Fitting an antibody to an acidic helix on a GIY-YIG domain protein

How do you hold on to a surface crowded with carboxylates? The site before us is a helix rich in aspartate and glutamate, with a few hydrophobic side chains in and beside it. Acids are comfortable in water, so a binder that covers them must offer something in return. Our target is a GIY-YIG domain-containing protein from Planctomycetota, possibly just one domain of it, and our binder is an antibody Fv.

The target: MLQLRDTCVYIVKNNEDIVYIGITEDIDGARKTHVETDQQFTDVVAVTDDLTADQADQICADLMEDYVSSNGGDTPLYNN

The starting antibody: VH: EVKLQESGPSLVKPSQTLSLTCSVTGDSISLRHWSWIRQFPGNRLEYMGFVKYDGDSEYNPSLKSRISITRDTSKNQYYLDLNSVTTEDTAVYYCANGLLRYWGQGTTVTVSS VL: DIELTQSPATLSVTPGNSVSISCRASQSVAVGLGIHLLFWYQQKSHESPRLLIKYGEILMSGIPSRFSGSGSGTDFTLSINSVETEDLAVYFCQQNYDYPVTFGGGTKLEIK

Predicted starting complex, target first:
Amino acid sequence: MLQLRDTCVYIVKNNEDIVYIGITEDIDGARKTHVETDQQFTDVVAVTDDLTADQADQICADLMEDYVSSNGGDTPLYNN
Amino acid sequence: EVKLQESGPSLVKPSQTLSLTCSVTGDSISLRHWSWIRQFPGNRLEYMGFVKYDGDSEYNPSLKSRISITRDTSKNQYYLDLNSVTTEDTAVYYCANGLLRYWGQGTTVTVSS
Amino acid sequence: DIELTQSPATLSVTPGNSVSISCRASQSVAVGLGIHLLFWYQQKSHESPRLLIKYGEILMSGIPSRFSGSGSGTDFTLSINSVETEDLAVYFCQQNYDYPVTFGGGTKLEIK
């Protein structure tokens, strides 16, 4: 079954630090949400073009695993 | 470390249902997607399908009428049922995570009368 | 379905020499920012496949640096510099751009 490619993987950075990894159908909306929840950051960056939601979920989980492995088992500051 | 282990019968008769279990340790199956892949004699690999973090499944269209992938989060296990098998279903069956980074050791299933 | 065509089917090489394995996709697997949903696996006899390269060019942790991946769009290459005897295996490419996930037919690397 064909799925819409409407979801990208993105990160939120505070300078060099990745503080959030997620997916969104609307990166401008995601930026606004991070502002409205009073998170400290410098950049919101799409790291993929639009994907299916299933692909975006899987790539996001893979990036999270890489982050956790490189950061002593911790997730980014604003995940969870 | 994520580890996957296949279990089930090694011999299945034609027309029967092939049922396999994948036991997962080192991660919760409710948080990820989990796959089944098979490898035929001659090395050809075929992706069979996956179960999603929410319990829904997606299947290779070539198998869709015969395949079911389910899970039991309390046992941290997921399952393959392949109905109406023929000798063409003889293969090594692997479980793996959604992006195929972690693989089980594989279990050989022979379909023979 | 995205068809992946690997070539050659078999390679025979003397240790210390370098080899390249080709994977061509029937359509682009690019998803932006240099990311390609193209993966390379090594499978030694009686073992499960082992992920070597993800996203076309990213070497997995623990894989020797003599392995590298390159390419874009539809054409991808796995390179092994200075082949060692332990590299005897079948190598597969795999795409996850479009469902169902598909694999190349494999390339058997033999050591002379």
């Amino acid at each position: 079954m064909l799925q819409l490619r409407d979801t990208c993987v993105y990160i939120v950075k505070n300078n060099e630090d990745i503080v959030y990894i997620g997916i969104t159908e609307d990166i401008d909306g995601a930026r606004k949400t991070h502002v409205e929840t009073d998170q400290q950051f410098t950049d919101v960056v799409a790291v993929t073009d639009d994907l299916t939601a299933d692909q975006a979920d899987q790539i996001c989980a893979d990036l999270m695993e890489d982050y956790v492995s490189s950061n002593g088992g911790d997730t980014p500051l604003y995940n969870n | 470390e994520v580890k996957l282990q296949e279990s089930g019968p090694s011999l299945v008769k034609p027309s029967q249902t092939l049922s396999l279990t994948c036991s997962v340790t080192g991660d919760s199956i409710s948080l990820r997607h989990w796959s089944w892949i098979r490898q035929f004699p001659g090395n050809r690999l075929e992706y069979m399908g996956f179960v999603k973090y929410d319990g829904d499944s997606e299947y290779n269209p070539s198998l869709k009428s015969r395949i079911s992938i389910t899970r039991d989060t309390s046992k941290n296990q997921y399952y393959l049922d392949l109905n109406s098998v023929t000798t063409e279903d003889t293969a090594v069956y692997y479980c793996a995570n959604g992006l195929l980074r972690y693989w089980g050791q594989g279990t050989t299933v022979t379909v023979s009368s | 379905d995205i068809e992946l065509t690997q070539s050659p089917a078999t390679l025979s090489v003397t240790p210390g020499n370098s080899v390249s394995i080709s994977c061509r996709a029937s359509q682009s697997v690019a998803v932006g920012l240099g990311i390609h949903l193209l993966f390379w696996y090594q499978q030694k006899s009686h073992e499960s496949p082992r992920l070597l390269i993800k996203y076309g060019e990213i070497l997995m942790s623990g894989i020797p640096s003599r392995f590298s991946g390159s390419g874009s769009g539809t054409d991808f290459t796995l390179s092994i510099n200075s082949v060692e005897t332990e590299d005897l295996a079948v190598y597969f490419c795999q795409q996850n751009y479009d469902y169902p996930v598909t694999f190349g037919g494999g390339t058997k690397l033999e050591i002379k």

The structures and binding effects here are a prediction model's presumably sensible guesses, and none is measured. Numbering runs sequentially along each chain. Antibody residues are marked heavy or light, and unmarked residues belong to the target. Each variant is built on the best design so far, which we call the reference.

1. We begin with heavy K52E + light G32S + light L37R. Heavy K52 forms a salt bridge with D54, the light G32 backbone hydrogen-bonds to D49, and light L37 rests against I59. With these mutations, the predicted hold on the target loosens drastically. No reliable bound arrangement emerges. An acid facing D54 and a charge beside hydrophobic I59 are both plausible culprits, but we cannot separate them.

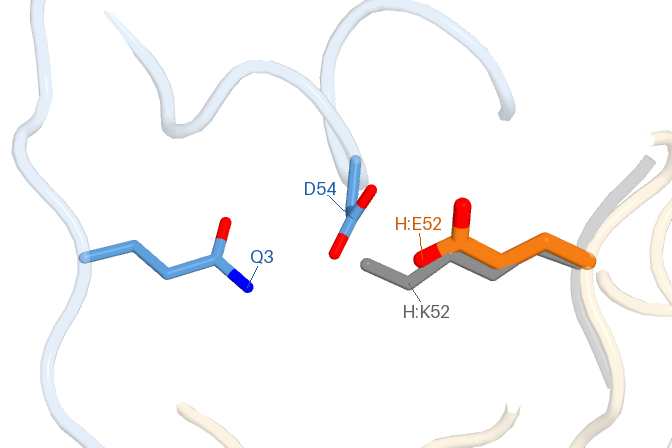
Heavy K52E near target Q3 and D54, with the variant laid onto the earlier pose, the old side chain gray, the new one orange and target residues blue. The close-ups each come from a single predicted structure, whose polar contacts are dashed; only those that persist from model to model count as bonds in the text.

2. Next is heavy L99Y + light I35T + light Y97A. Heavy L99 lies against Q58 and D62, light I35 grazes V47 and T48, and light Y97 packs on R5. The combination yields a binder predicted to grip less firmly than the reference. Heavy Y99 reaches A61, D62 and E65, while light T35 only brushes V47. Light A97 keeps the backbone hydrogen bonds to R5 and Q55 but has no ring to lay against R5, which may be the cost.

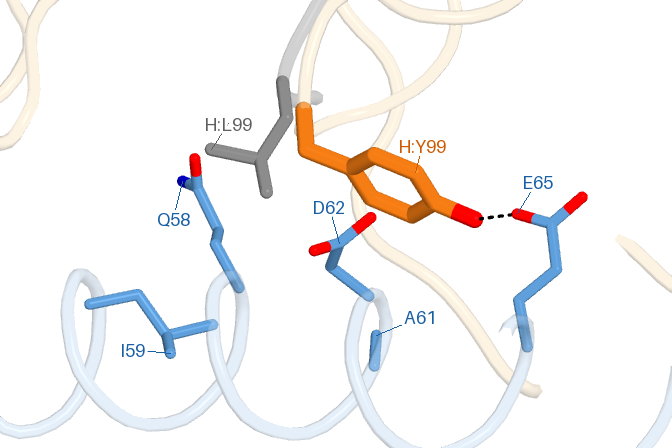
Heavy L99Y with target Q58, I59, A61, D62 and E65.

3. Take heavy G98R + light V31L + light G32Q. Heavy G98 sits just by Q58, light V31 touches L51, and both light residues bond to D49 through their backbones. Introduce these and you get a predicted decline in binding. Heavy R98 pairs with D54, but heavy K52 loses that partner, and the backbone bonds to D49 give way to packing and a glutamine hydrogen bond. The new contacts may merely displace useful ones.

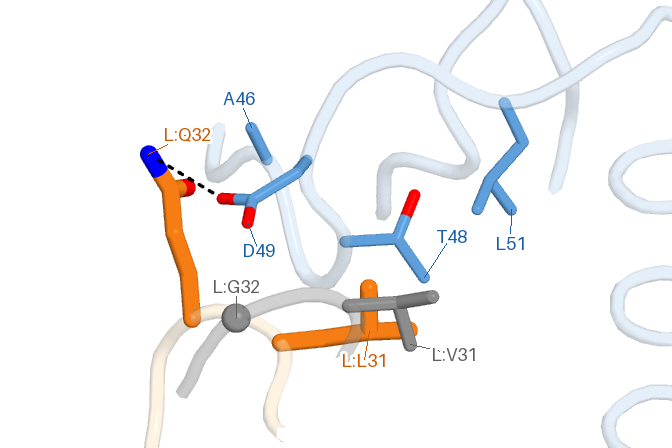
Light V31L + light G32Q with target A46, T48, D49 and L51.

4. Heavy E58L replaces an acid that sits close to another acid, D54. With it, the binder is predicted to grip about the same. The like-charge pairing disappears and the leucine settles against M1, so that repulsion probably costs little.

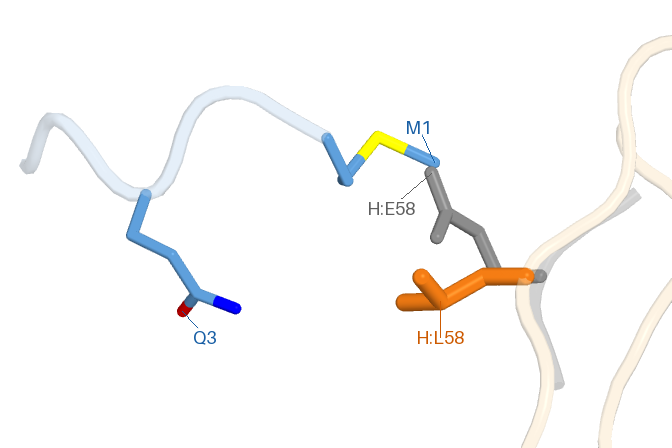
Heavy E58L with target M1 and Q3.

5. Now for heavy H33Y, in CDR-H1, where histidine packs against D54 and Q58. Predicted binding gets better, and this becomes the reference. Tyrosine keeps that packing, extends it to D57, and hydrogen-bonds to D54 and D57; heavy Y53 also picks up D57. A ring tipped with a hydroxyl likely suits this spot because it covers the helix while giving the acids a donor.

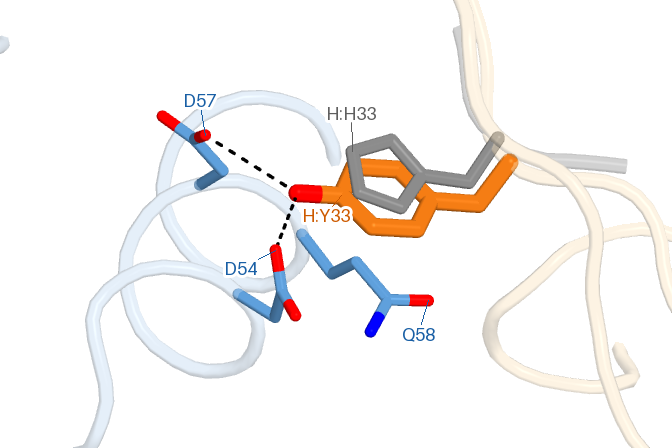
Heavy H33Y with target D54, D57 and Q58.

6. Consider heavy Y33W + heavy L99Q + light Y97G, at the residues covering D54 and D57, Q58 and D62, and R5, respectively. The modelled hold loosens. Tryptophan still packs but lacks the tyrosine's hydrogen bonds, glutamine trades packing for a hydrogen bond to Q58, and glycine keeps only its backbone bonds. Any of these losses could contribute.

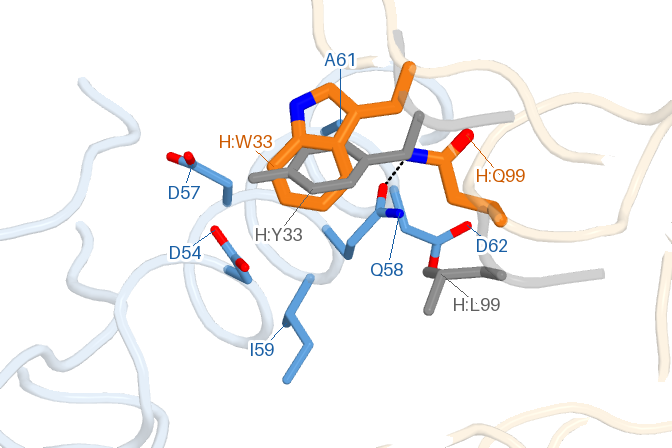
Heavy Y33W + heavy L99Q with target D54, D57, Q58, I59, A61 and D62.

7. Light K54T changes a framework lysine that forms salt bridges with D62 and D66. It yields a binder predicted to grip far less firmly. Threonine makes no lasting contact, presumably being too short and lacking the charge these acids favor. With nothing else mutated, we can pin the loss on this position, outside the CDRs.

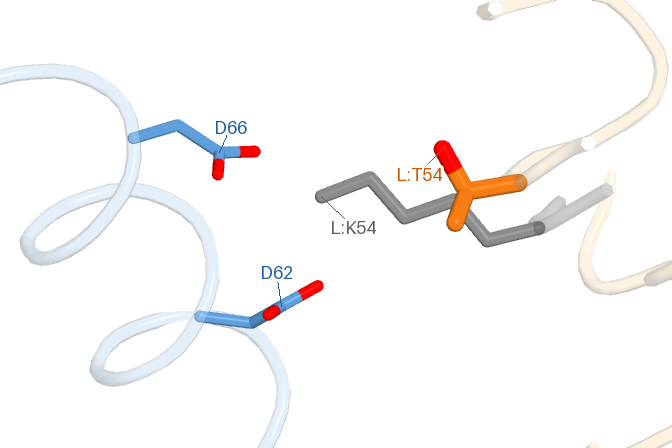
Light K54T with target D62 and D66.

8. Heavy E58D shortens a glutamate that, in the current reference, hydrogen-bonds to Q3 and remains near D54. Introduce it and you get no real shift in predicted binding. Aspartate only skims Q3, suggesting that this hydrogen bond is dispensable.

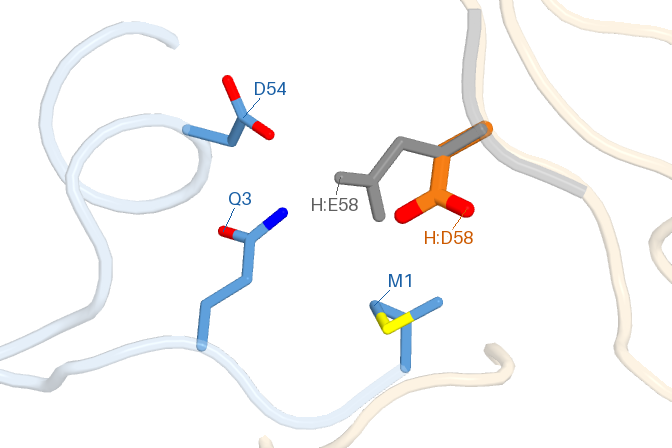
Heavy E58D with target M1, Q3 and D54.

9. Here is heavy L99Y alone, replacing the leucine against Q58 and D62. The binder is expected to grip about the same. Tyrosine packs on A61 and D62 and hydrogen-bonds to E65, while heavy Y53 lets go of D57, so gains and losses may cancel. This points toward the light mutations in variant 2, although the reference has since changed.

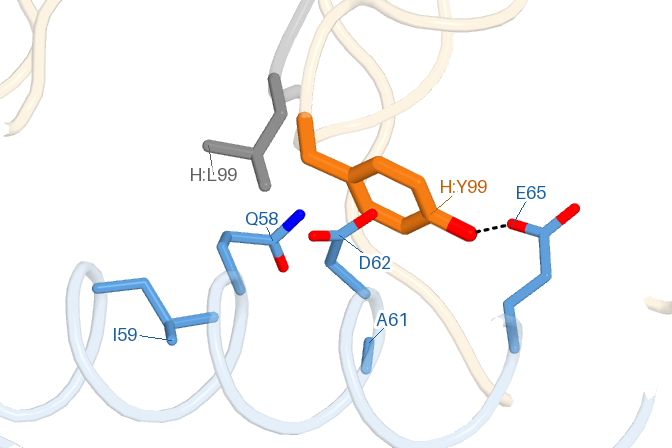
Heavy L99Y with target Q58, I59, A61, D62 and E65.

10. We turn to heavy F50V + heavy G98P + light D98A. The heavy residues brush D54 and Q58, respectively, and light D98 forms a salt bridge with R5. Computed binding gets worse. Valine loses touch with the target, proline presses on Q58, and alanine gives up R5, though heavy R32 gains a salt bridge with E65. The lost charge pair or a stiffened CDR-H3 could be responsible.

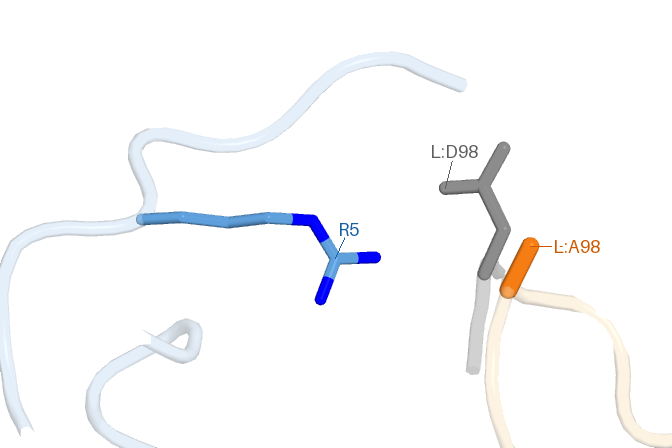
Light D98A with target R5.

11. Next comes heavy E58H + heavy G98N + light Y55T. Heavy E58 bonds to Q3, heavy G98 borders Q58, and light Y55 covers I59 and D62 while hydrogen-bonding to D62. The predicted hold loosens. Histidine makes only glancing contact, asparagine bonds to the Q58 backbone, and threonine falls out of reach. Heavy Y102 also loses its bond to E65. The missing light-chain ring is a reasonable suspect, but it is not tested alone.

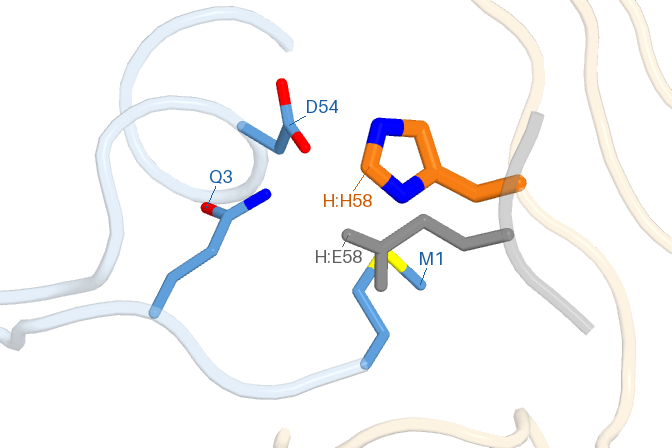
Heavy E58H with target M1, Q3 and D54.

12. Heavy R101K exchanges the CDR-H3 arginine paired with E65. It yields a binder predicted to grip just as firmly as the reference. Lysine keeps the salt bridge, so either cation seems to serve.

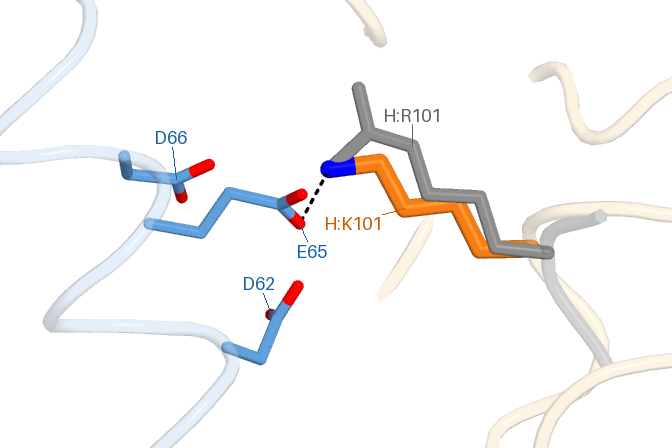
Heavy R101K with target D62, E65 and D66.

13. Now take heavy I29V + heavy E58L + heavy R101K. Heavy I29 has no regular target contact, heavy E58 bonds to Q3 near D54, and heavy R101 pairs with E65. Introduce these and you get a predicted improvement, so all three enter the reference. Leucine meets M1, lysine keeps E65, and valine stays off the target. Heavy E58L and heavy R101K each made little difference alone, and heavy I29V is never isolated. Small effects may add up, but the contacts do not explain the gain.

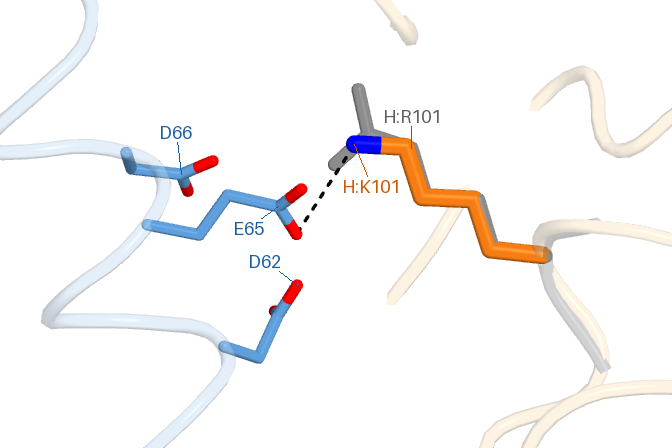
Heavy R101K with target D62, E65 and D66.

14. Consider heavy L99H + light Y55L + light Y99V. Heavy L99 touches Q58 and D62, light Y55 covers I59 and bonds to D62, and light Y99 grazes M1. This binder is predicted to grip far worse. The pose shifts, and heavy Y33 comes away from D57 and Q58. Histidine keeps only Q58 and valine meets L2. Light L55 packs on I59, D62 and L63 but cannot donate a hydrogen bond, hinting that hydrophobic contact alone is insufficient here.

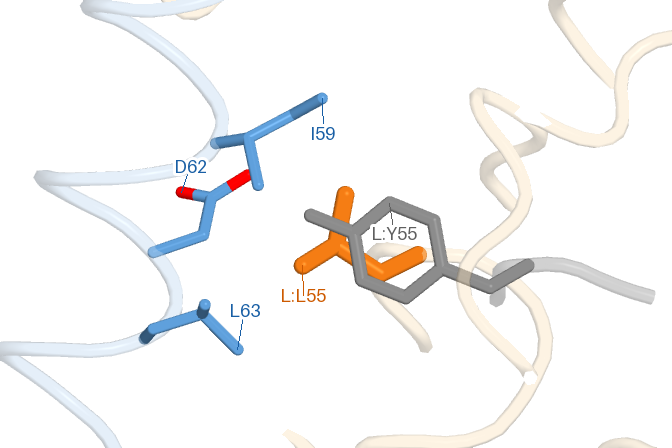
Light Y55L with target I59, D62 and L63.

15. As for light Y99F, which takes the hydroxyl off a ring just touching M1, predicted binding stays where it is. Phenylalanine brushes Q3, and heavy L58 leaves M1. These contacts at the target's N-terminus appear to count for little.

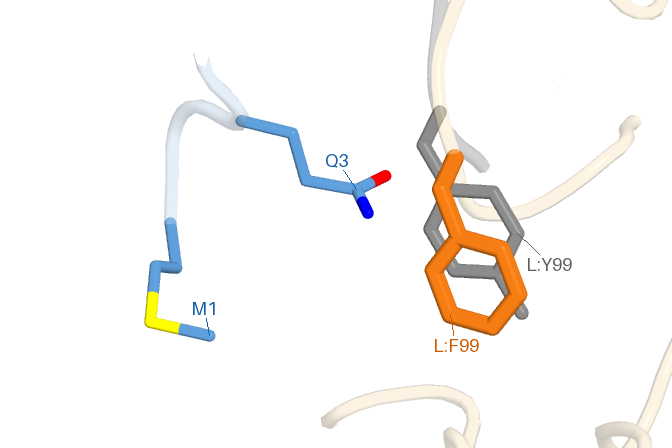
Light Y99F with target M1 and Q3.

16. Take heavy Y33L + heavy Y53I + heavy L99F. Heavy Y33 hydrogen-bonds to D54 and D57, heavy Y53 to D57, and heavy L99 packs on Q58 and D62. The modelled hold loosens. Phenylalanine preserves its predecessor's packing, leucine still meets D54 and Q58, and isoleucine hardly reaches D57. The tyrosine hydrogen bonds are gone, a likely cost given variant 5.

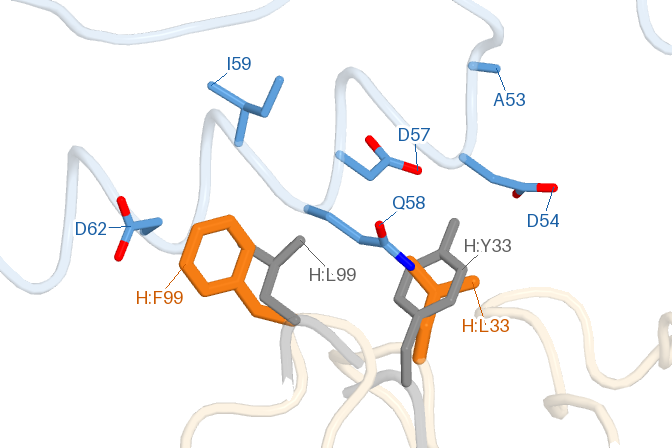
Heavy Y33L + heavy L99F with target A53, D54, D57, Q58, I59 and D62.

17. Light V31T alters the CDR-L1 valine that rests on L51 and bonds backbone to backbone with D49. It yields a binder expected to grip just as firmly. Threonine packs on T48 instead, and heavy K101 gains a salt bridge with D62. Either the valine's contacts are modest or the new ones compensate.

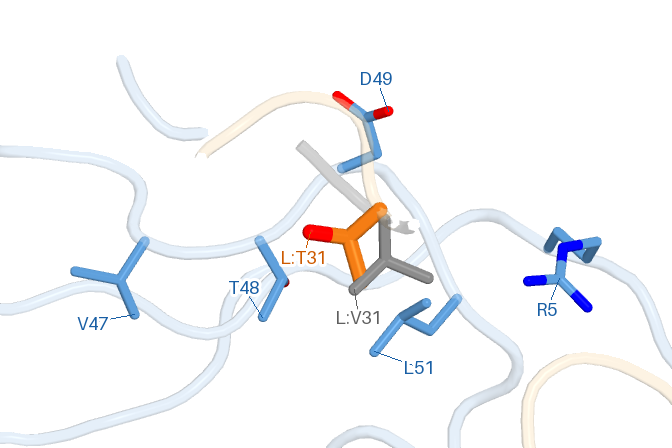
Light V31T with target R5, V47, T48, D49 and L51.

18. Heavy G98L adds a side chain where glycine just skims Q58. Introduce it and you get a predicted decline in binding. Leucine packs on Q58, but heavy F50 leaves D54 and heavy L58 leaves M1. Arginine, proline and asparagine here also appear only in poorer variants, so the loop may need glycine's small size or backbone freedom.

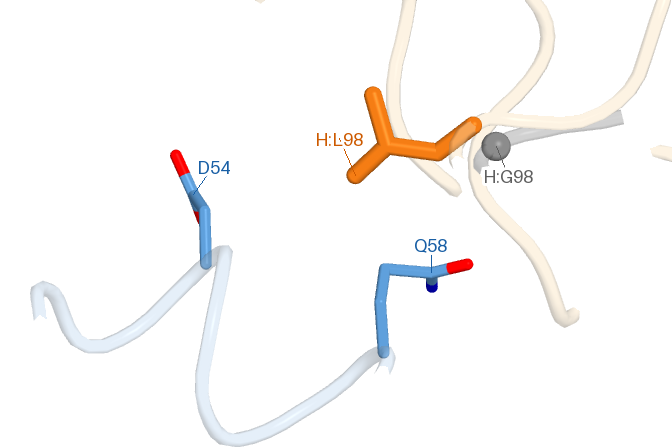
Heavy G98L with target D54 and Q58.

The best design is therefore variant 13, carrying heavy I29V + heavy H33Y + heavy E58L + heavy R101K with the light chain unchanged. It is predicted to bind better than the start, and its modelled interface is moderately confident.

Its sequence: VH: EVKLQESGPSLVKPSQTLSLTCSVTGDSVSLRYWSWIRQFPGNRLEYMGFVKYDGDSLYNPSLKSRISITRDTSKNQYYLDLNSVTTEDTAVYYCANGLLKYWGQGTTVTVSS VL: DIELTQSPATLSVTPGNSVSISCRASQSVAVGLGIHLLFWYQQKSHESPRLLIKYGEILMSGIPSRFSGSGSGTDFTLSINSVETEDLAVYFCQQNYDYPVTFGGGTKLEIK

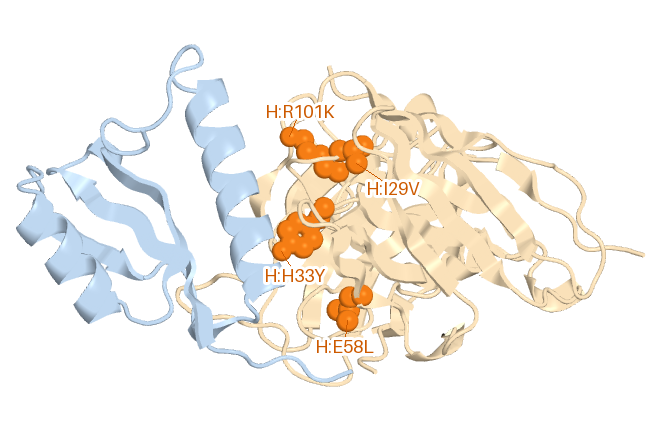
The whole final complex, with the target pale blue, the binder pale orange and side chains that differ from the start as orange spheres.

So what does this target want? The predictions favor cations and hydroxyl-bearing rings along its acidic helix. The clearest evidence is for lysine at light 54, facing D62 and D66, and tyrosine at heavy 33, facing D54 and D57. Lysine or arginine serves at heavy 101, opposite E65. With less certainty, since they change only in combinations, the predictions favor keeping heavy K52 by D54, heavy Y53 by D57, light Y55 over I59 and D62, hydrophobic light L37 against I59, and the light Y97 ring on R5.

There is latitude at heavy 58, light 31 and light 99, and heavy 99 accepts leucine or tyrosine. The predictions argue against removing the framework lysine or adding bulk at heavy G98 and, more tentatively, against placing an acid at heavy 52 or trading the acid-facing tyrosines for side chains that only pack.